The binder covered a patch of beta strands and adjoining loops on PqqD, a pyrroloquinoline quinone biosynthesis protein from Streptomyces. On this surface, arginines and an aspartate lay among small hydrophobic side chains and exposed backbone groups. The starting design, an 88-residue helical minibinder, met it mainly with the loop after its first helix and the end of its third helix.

Target sequence: MTAASVGPSDVPRRSLGFRVRQVGSGLVIGFRDQALELSGSAELIYRCVDGHRTVEAVAAVVAAEYGINQAQAVADAAEFIGELAALGILTIQDV

Starting binder sequence: MSEEIRRMLEEFLRFIDLVEGSEPIDEQPDTEEERERIRRYERELLEVIRRGDVEAARELLRRLRGVLYSVGFESIRRMKRFVRRLLQ

Computed backbone of the complex, before any changes:
């Protein structure tokens, strides 16, 4: 299992077998017998992961939306994407 | 059943309504695994209620909240009907 850090050129995609629902102004991901709630920048990161964008491209959307610098957005996106990848919710594609 | 467990079930029923009203992203039909999982939780809930174990009921219902987000709408509606029957 690769829980290793996710880099800016990695291309994540959403894994199959999870259920995602809009609840109010955020998202909830059903995960075994738990629920992971996403709001704000976490929700935006998840919504931007489409199997084509690099982490850096996802971060650019976040930086623009939240008015933060690109380096901070890349660090935040990489960390969050890495956490979801460790759970199996996202998959880092081999290219 | 005990008054506290009845109150927990009433609160849980309101939670089921919340989940049932959510908008799915990439909706898919219920799987057999999801149906079996819900049936298993139904049996556990009946046993906990039968013995009046308030703390076990609390923990089971907390876990069920997460489970309902991980199953399809058929299973959610099934659990809703089940809880309604328990409350009469």
């Amino acid at each position: 299992m690769t829980a290793a850090s996710v880099g800016p050129s990695d291309v994540p995609r959403r894994s199959l077998g999870f259920r995602v629902r809009q609840v109010g102004s955020g998202l909830v991901i059903g995960f075994r017998d738990q629920a992971l709630e996403l709001s704000g920048s976490a929700e935006l990161i998840y919504r931007c992961v489409d199997g084509h964008r690099t982490v850096e491209a996802v971060a650019a959307v976040v930086a623009a939306e939240y008015g933060i610098n690109q380096a901070q957005a890349v660090a935040d996106a990489a960390e969050f994407i890495g956490e979801l990848a460790a759970l199996g919710i996202l998959t880092i594609q081999d290219v | 059943m005990s008054e506290e467990i009845r109150r927990m079930l009433e609160e849980f029923l309101r939670f089921i309504d919340l989940v049932e009203g959510s908008e799915p992203i990439d909706e898919q039909p219920d799987t057999e695994e999801e149906r079996e999982r819900i049936r298993r939780y139904e049996r556990e809930l009946l046993e906990v209620i039968r013995r009046g174990d308030v703390e076990a009921a609390r923990e089971l219902l907390r876990r069920l909240r997460g489970v309902l987000y991980s199953v399809g709408f058929e299973s959610i509606r099934r659990m809703k009907r089940f809880v309604r029957r328990l409350l009469q």

All structures and binding effects described here were computed, not measured. Each mutant was made from the baseline, meaning the best design up to that point, and was compared with it.

The first mutation, p.Pro29Val, replaced a binder loop proline whose backbone hydrogen-bonded to target Arg19. It lowered predicted affinity and was set aside. Val29 kept that bond, but nearby contacts shifted, and binder Gln28 lost its own bond to Arg19. Proline restricts backbone rotation, so it may have helped hold the loop in shape.

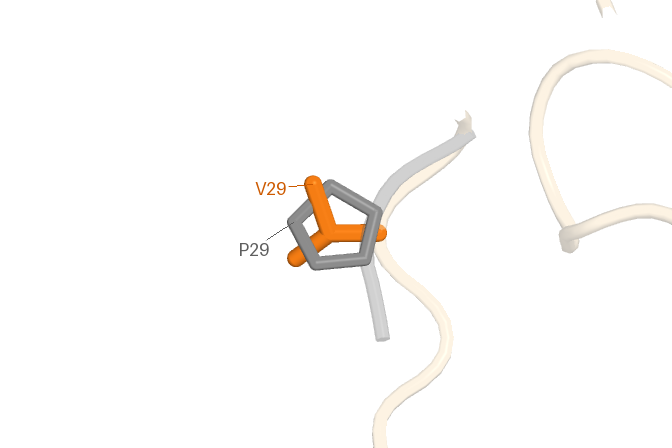
The site of p.Pro29Val, with no target residue near enough to draw; close-ups show old side chains in gray, new ones in orange and target residues in blue. Here and below, any dashes link polar atoms that lie close in one sampled model; some don't hold up in repeat predictions, and the text doesn't count them.

Binder Val71, in the loop after the third helix, hydrogen-bonded through its backbone to target Arg21. The p.Val71Trp substitution sharply reduced predicted affinity. The mutant could not be placed reliably on the target, so its contacts were unknown. The large indole may simply not have fitted.

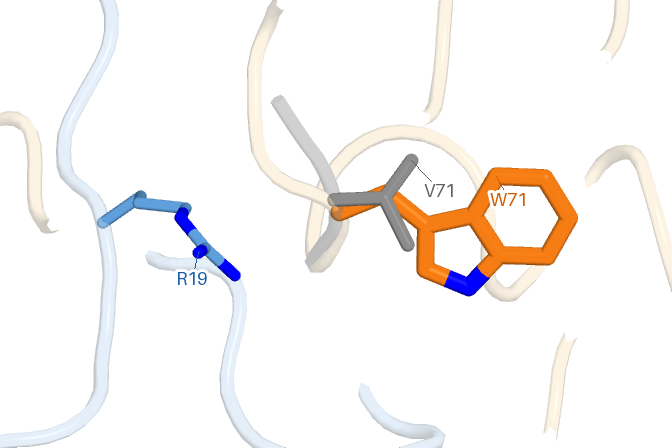
The p.Val71Trp mutation beside target Arg19.

Loop residue Ser22 of the binder rested against target Arg21. When p.Ser22Arg was introduced, the prediction was much looser binding. Again, no trustworthy bound arrangement emerged. A long, positive side chain beside a target arginine could plausibly have caused both crowding and repulsion.

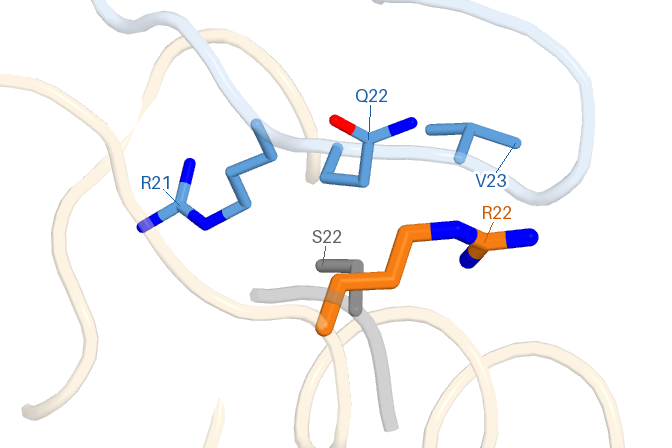
The p.Ser22Arg mutation with target Arg21, Gln22 and Val23.

In the binder's second helix, Glu34 formed a salt bridge with target Arg19. Following p.Glu34Asp, the binder was expected to bind less tightly. Asp34 still made the bridge, so the contacts did not explain the decline, although an acid shorter by one methylene may have reached its partner less comfortably. The starting design remained the baseline.

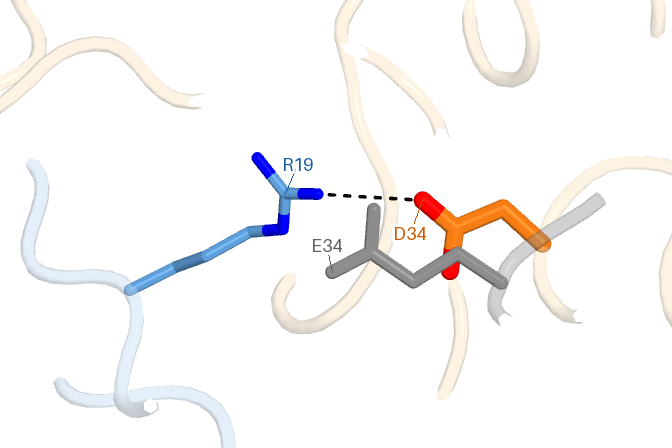
The p.Glu34Asp mutation with target Arg19.

The next mutant, p.Tyr69His, altered a third-helix residue of the binder that lay against target Val23, Val28 and Ala35. In predicted binding it was improved, and it became the baseline. His69 kept Val28 and Ala35 but gave up Val23, while its backbone and that of binder Leu68 gained hydrogen bonds to target Arg21. A ring without tyrosine's projecting hydroxyl may have settled more easily on this patch.

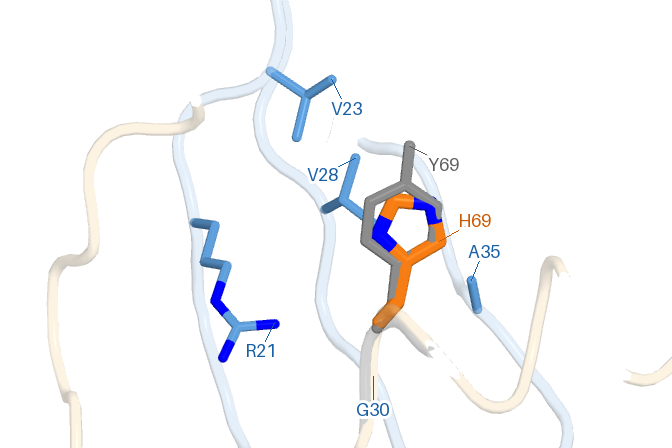
The p.Tyr69His mutation among target Arg21, Val23, Val28, Gly30 and Ala35.

Two binder loop residues changed in p.Pro24Glu/p.Gln28Phe. Pro24 had only grazed target Val20 and Arg21, and Gln28 had made a backbone hydrogen bond to target Arg19. Against the baseline, this mutant ranked higher for predicted binding, and both mutations were carried forward. Glu24 lay along Arg19 and Arg21 and formed salt bridges with them, whereas binder Glu27 lost its bridges to the same arginines. Phe28 kept the backbone bond and covered target Gly17, Phe18 and Arg19. Charge pairing and added surface burial could each have helped, but this mutant did not separate them.

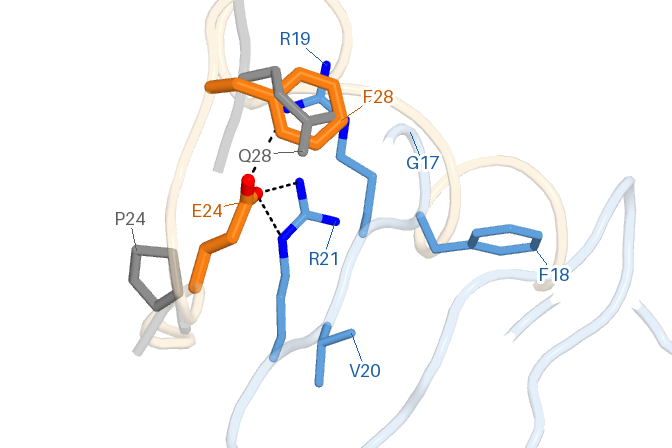
The p.Pro24Glu/p.Gln28Phe mutations with the target stretch from Gly17 to Arg21.

The p.Phe28Tyr mutation added a hydroxyl to the binder ring covering target Gly17, Phe18 and Arg19. It left predicted affinity about the same, and Phe28 stayed. Tyr28 hydrogen-bonded to the backbone of Gly17 but no longer leaned on Phe18, and binder His69 lost its bond to target Arg21. The gains and losses may have roughly cancelled.

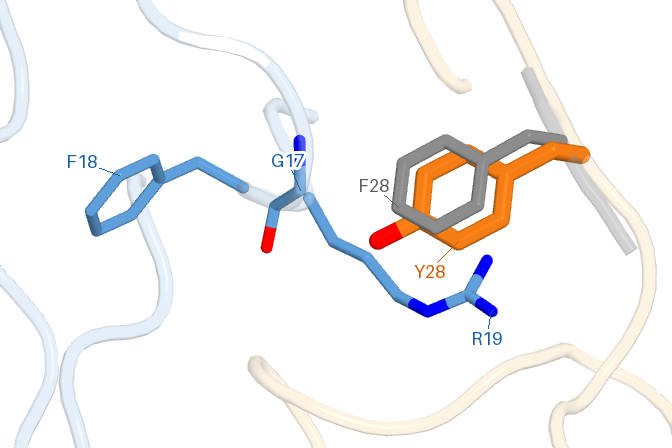
The p.Phe28Tyr mutation with target Gly17, Phe18 and Arg19.

Binder Glu24 paired with target Arg19 and Arg21 and lay against their side chains. The p.Glu24Asp substitution reduced predicted affinity and was dropped. Asp24 retained only the salt bridge to Arg21. Since the charge was unchanged, glutamate's extra reach probably let it span the two arginines.

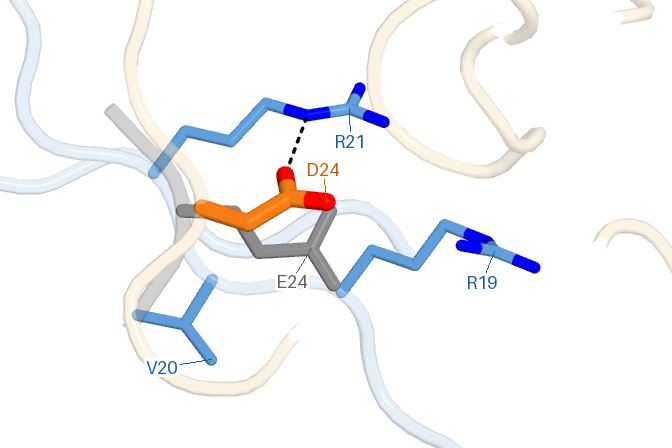
The p.Glu24Asp mutation with target Arg19, Val20 and Arg21.

The same bridging glutamate was exchanged for a large aromatic residue in p.Glu24Trp. With this mutation, the models indicated much looser binding. Trp24 lay against target Arg21 but could form no salt bridge, and new hydrogen bonds from binder Asp26 and Tyr41 did not compensate. Taken with the aspartate mutant, this suggested that the position needed both negative charge and length.

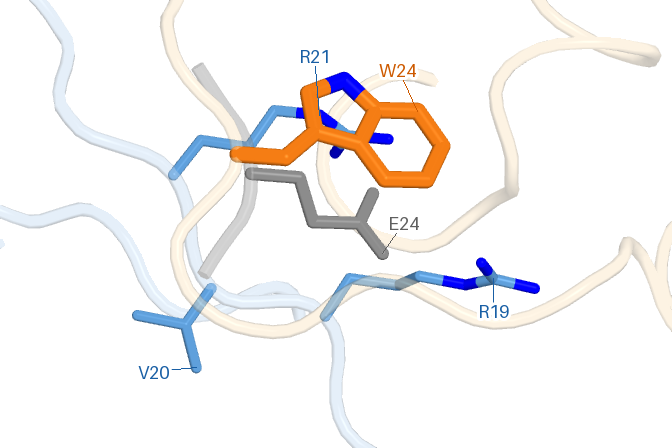
The p.Glu24Trp mutation with target Arg19, Val20 and Arg21.

Binder Gly72, in the loop before the fourth helix, made only glancing contact with target Arg19 and Arg21. Following p.Gly72Asp, the binder was predicted to hold the target less tightly, so glycine stayed. Asp72 engaged neither arginine any better. Binder Asp30 gained a salt bridge to Arg19, but Glu34 lost its bridge and Pro29 its hydrogen bond to that residue. The added acid apparently disturbed existing pairings without making its own.

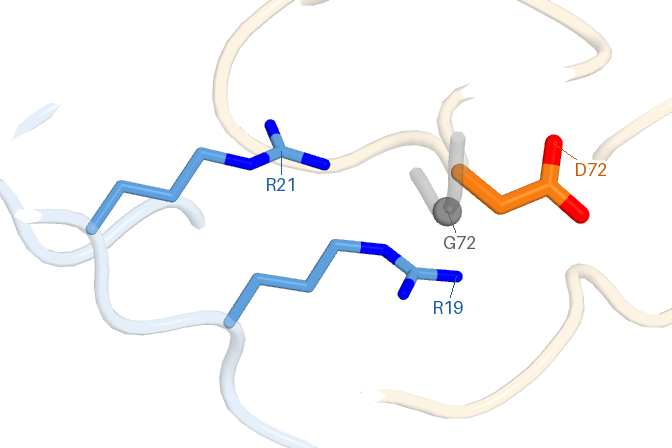
The p.Gly72Asp mutation near target Arg19 and Arg21.

In the binder's third helix, p.Val67Ile enlarged a side chain that touched target Asp33. Its predicted binding was essentially unchanged, and valine was retained. Ile67 made the same contact, suggesting that the extra carbon was tolerated but found little to bury beside a charged residue.

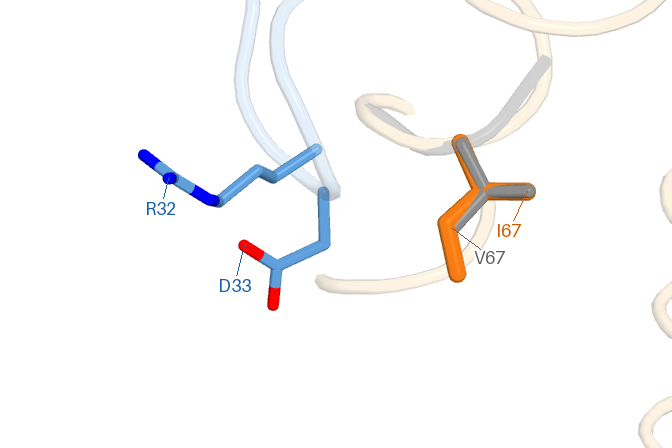
The p.Val67Ile mutation with target Arg32 and Asp33.

The p.Tyr41Leu mutation replaced a second-helix residue of the binder that just brushed target Asp33. Compared with the baseline, the mutant ranked higher for predicted binding and took its place. Leu41 had no persistent contact with the target, and binder His69 lost its backbone bond to target Arg21. The contacts therefore did not explain the gain, which might have arisen within the binder's own fold.

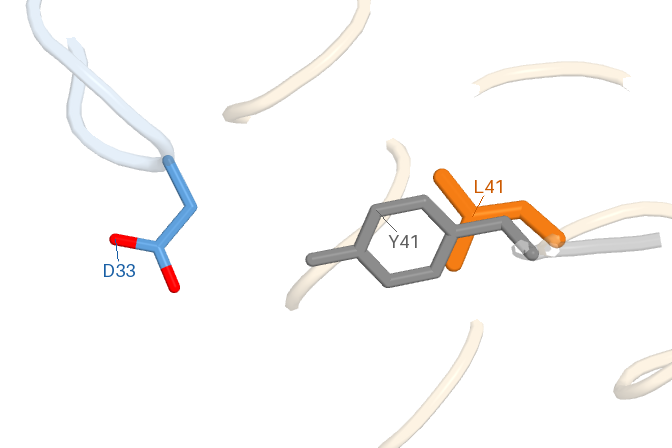
The p.Tyr41Leu mutation near target Asp33.

The mutant p.Ile49Val/p.His69Phe changed binder Ile49, a second-helix residue without lasting target contact, and His69, which sat against target Val28 and Ala35. Together the mutations raised predicted affinity, and both entered the baseline. Val49 also stayed clear of the target, while Phe69 extended its contacts to target Arg21 and Val23. Hydrogen bonds to Arg21 now came from binder Val19 and Ser22 in place of Leu68 and Val71. A nonpolar ring plausibly suited the hydrophobic patch, although a contribution from Val49 could not be excluded.

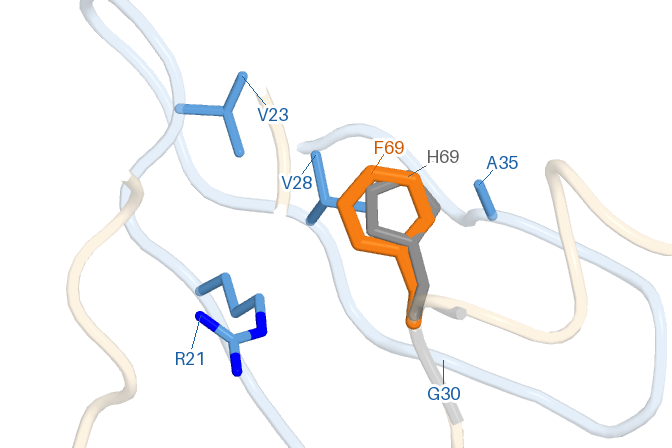
The p.His69Phe mutation among target Arg21, Val23, Val28, Gly30 and Ala35.

Binder Ile76, in the fourth helix, lay at the very edge of contact with target Arg21. The p.Ile76Ala substitution greatly reduced predicted affinity and was discarded. Ala76 no longer reached the target, binder Glu24 lost its hold on Arg21, and Ser22 lost its backbone bond to it. Despite little direct contact, isoleucine's bulk may have supported the arrangement around this arginine.

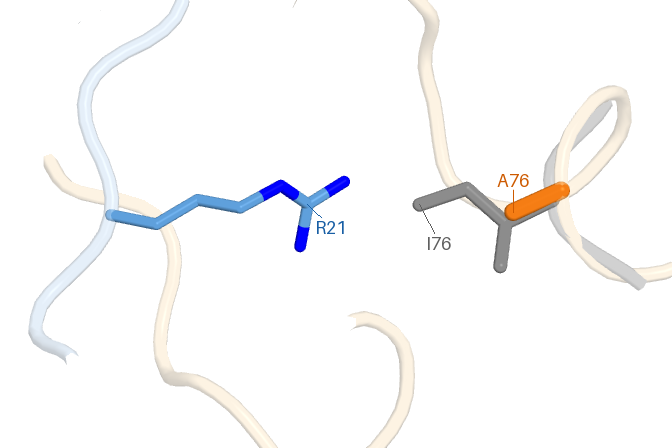
The p.Ile76Ala mutation near target Arg21.

In the binder's first helix, Leu18 by now only skimmed target Val23. When p.Leu18Phe was introduced, predicted binding held steady, and leucine was kept. Phe18 of the binder did settle against Val23, but this contact was perhaps too peripheral to matter.

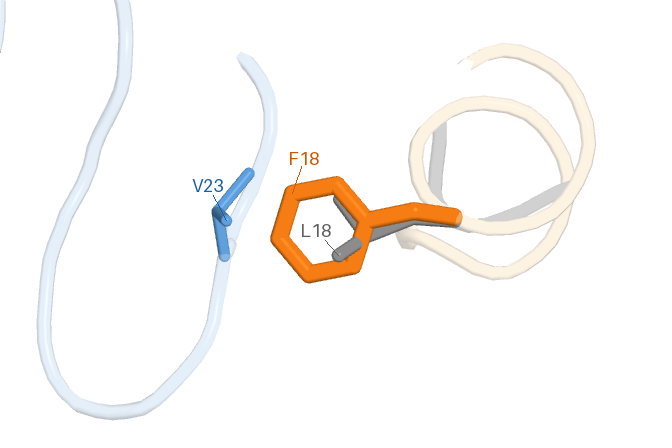
The p.Leu18Phe mutation with target Val23.

Binder Phe69 spanned target Arg21, Val23, Val28 and Ala35. Following p.Phe69Met, the binder was expected to bind far less tightly. Met69 kept Val28 and Ala35 and made a backbone hydrogen bond to Arg21, but it no longer lay against Arg21 or Val23. Binder Val19 and Ser22 also lost their bonds to Arg21. Hydrophobicity alone seemed insufficient, and a flat, rigid ring probably fitted better than a flexible chain.

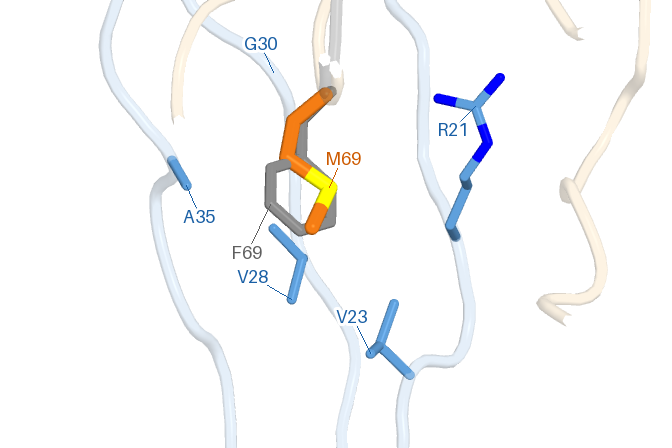
The p.Phe69Met mutation among target Arg21, Val23, Val28, Gly30 and Ala35.

In p.Glu24Trp/p.Phe69Asn, the binder exchanged both the acid bridging target Arg19 and Arg21 and the ring over the neighboring hydrophobic patch. Predicted binding was severely impaired. Trp24 touched the arginines without salt bridges, while Asn69 hydrogen-bonded to Arg21 and kept target Val28 and Ala35 but lost Val23. Because p.Glu24Trp alone had been very damaging in an earlier baseline, the share due to asparagine was uncertain.

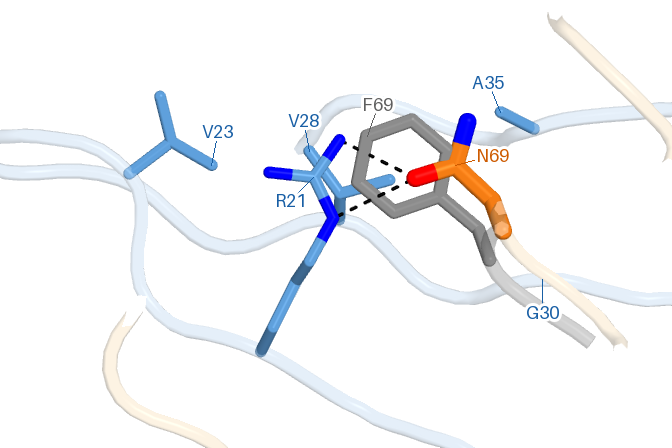
The p.Phe69Asn mutation among target Arg21, Val23, Val28, Gly30 and Ala35.

The p.Glu24Phe/p.Phe28Met mutant replaced the same binder acid along with the ring covering target Gly17, Phe18 and Arg19. It ranked far below the baseline for predicted binding. Phe24 touched only target Arg21, with no salt bridge, and Met28 kept its hold on Arg19 but left Gly17 and Phe18. The lost charge fitted the earlier results at position 24, though either mutation could have contributed.

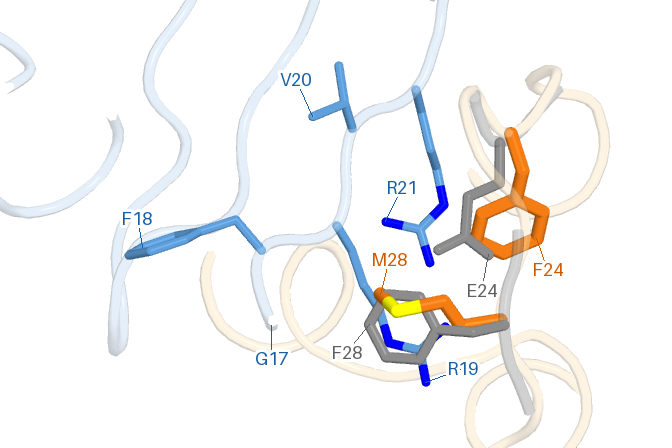
The p.Glu24Phe/p.Phe28Met mutations with the target stretch from Gly17 to Arg21.

The best design overall was therefore p.Pro24Glu/p.Gln28Phe/p.Tyr41Leu/p.Ile49Val/p.Tyr69Phe. Its predicted binding was far better than that of the starting design, and its interface was modelled with confidence.

Final binder sequence: MSEEIRRMLEEFLRFIDLVEGSEEIDEFPDTEEERERIRRLERELLEVVRRGDVEAARELLRRLRGVLFSVGFESIRRMKRFVRRLLQ

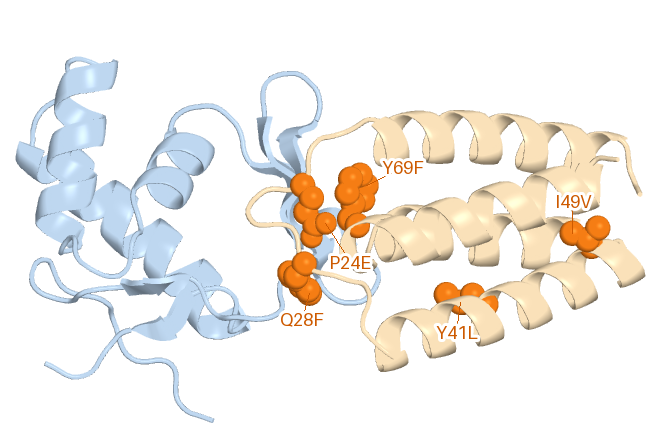
The final complex, with the target in pale blue, the binder in pale orange and side chains that differ from the start as orange spheres.

The predictions favored a binder organized around target Arg19 and Arg21. Glutamate was preferred at binder position 24, where it reached both arginines, and at position 34, where it paired with Arg19. Aromatic rings were favored on either side: phenylalanine or tyrosine at 28, over the target's Gly17 loop, and phenylalanine at 69, over target Val23, Val28 and Ala35. The final model also had binder Glu23 and Ile25 bonded backbone to backbone with target Gln22 and Val20, and binder Ser70 bonded to the backbone of target Phe31 and Arg32. Binder Asp26 and Arg63 added salt bridges to target Arg14 and Asp33, respectively.

Around these contacts, the predictions favored keeping binder Ser22, Pro29, Val71, Gly72 and Ile76, and choosing leucine over tyrosine at 41. Larger hydrophobic side chains at 18 and 67 brought no predicted benefit. The changes to avoid were shortening either glutamate, removing the charge at 24, giving up the ring at 69, trimming Ile76, and placing arginine at 22, tryptophan at 71 or aspartate at 72.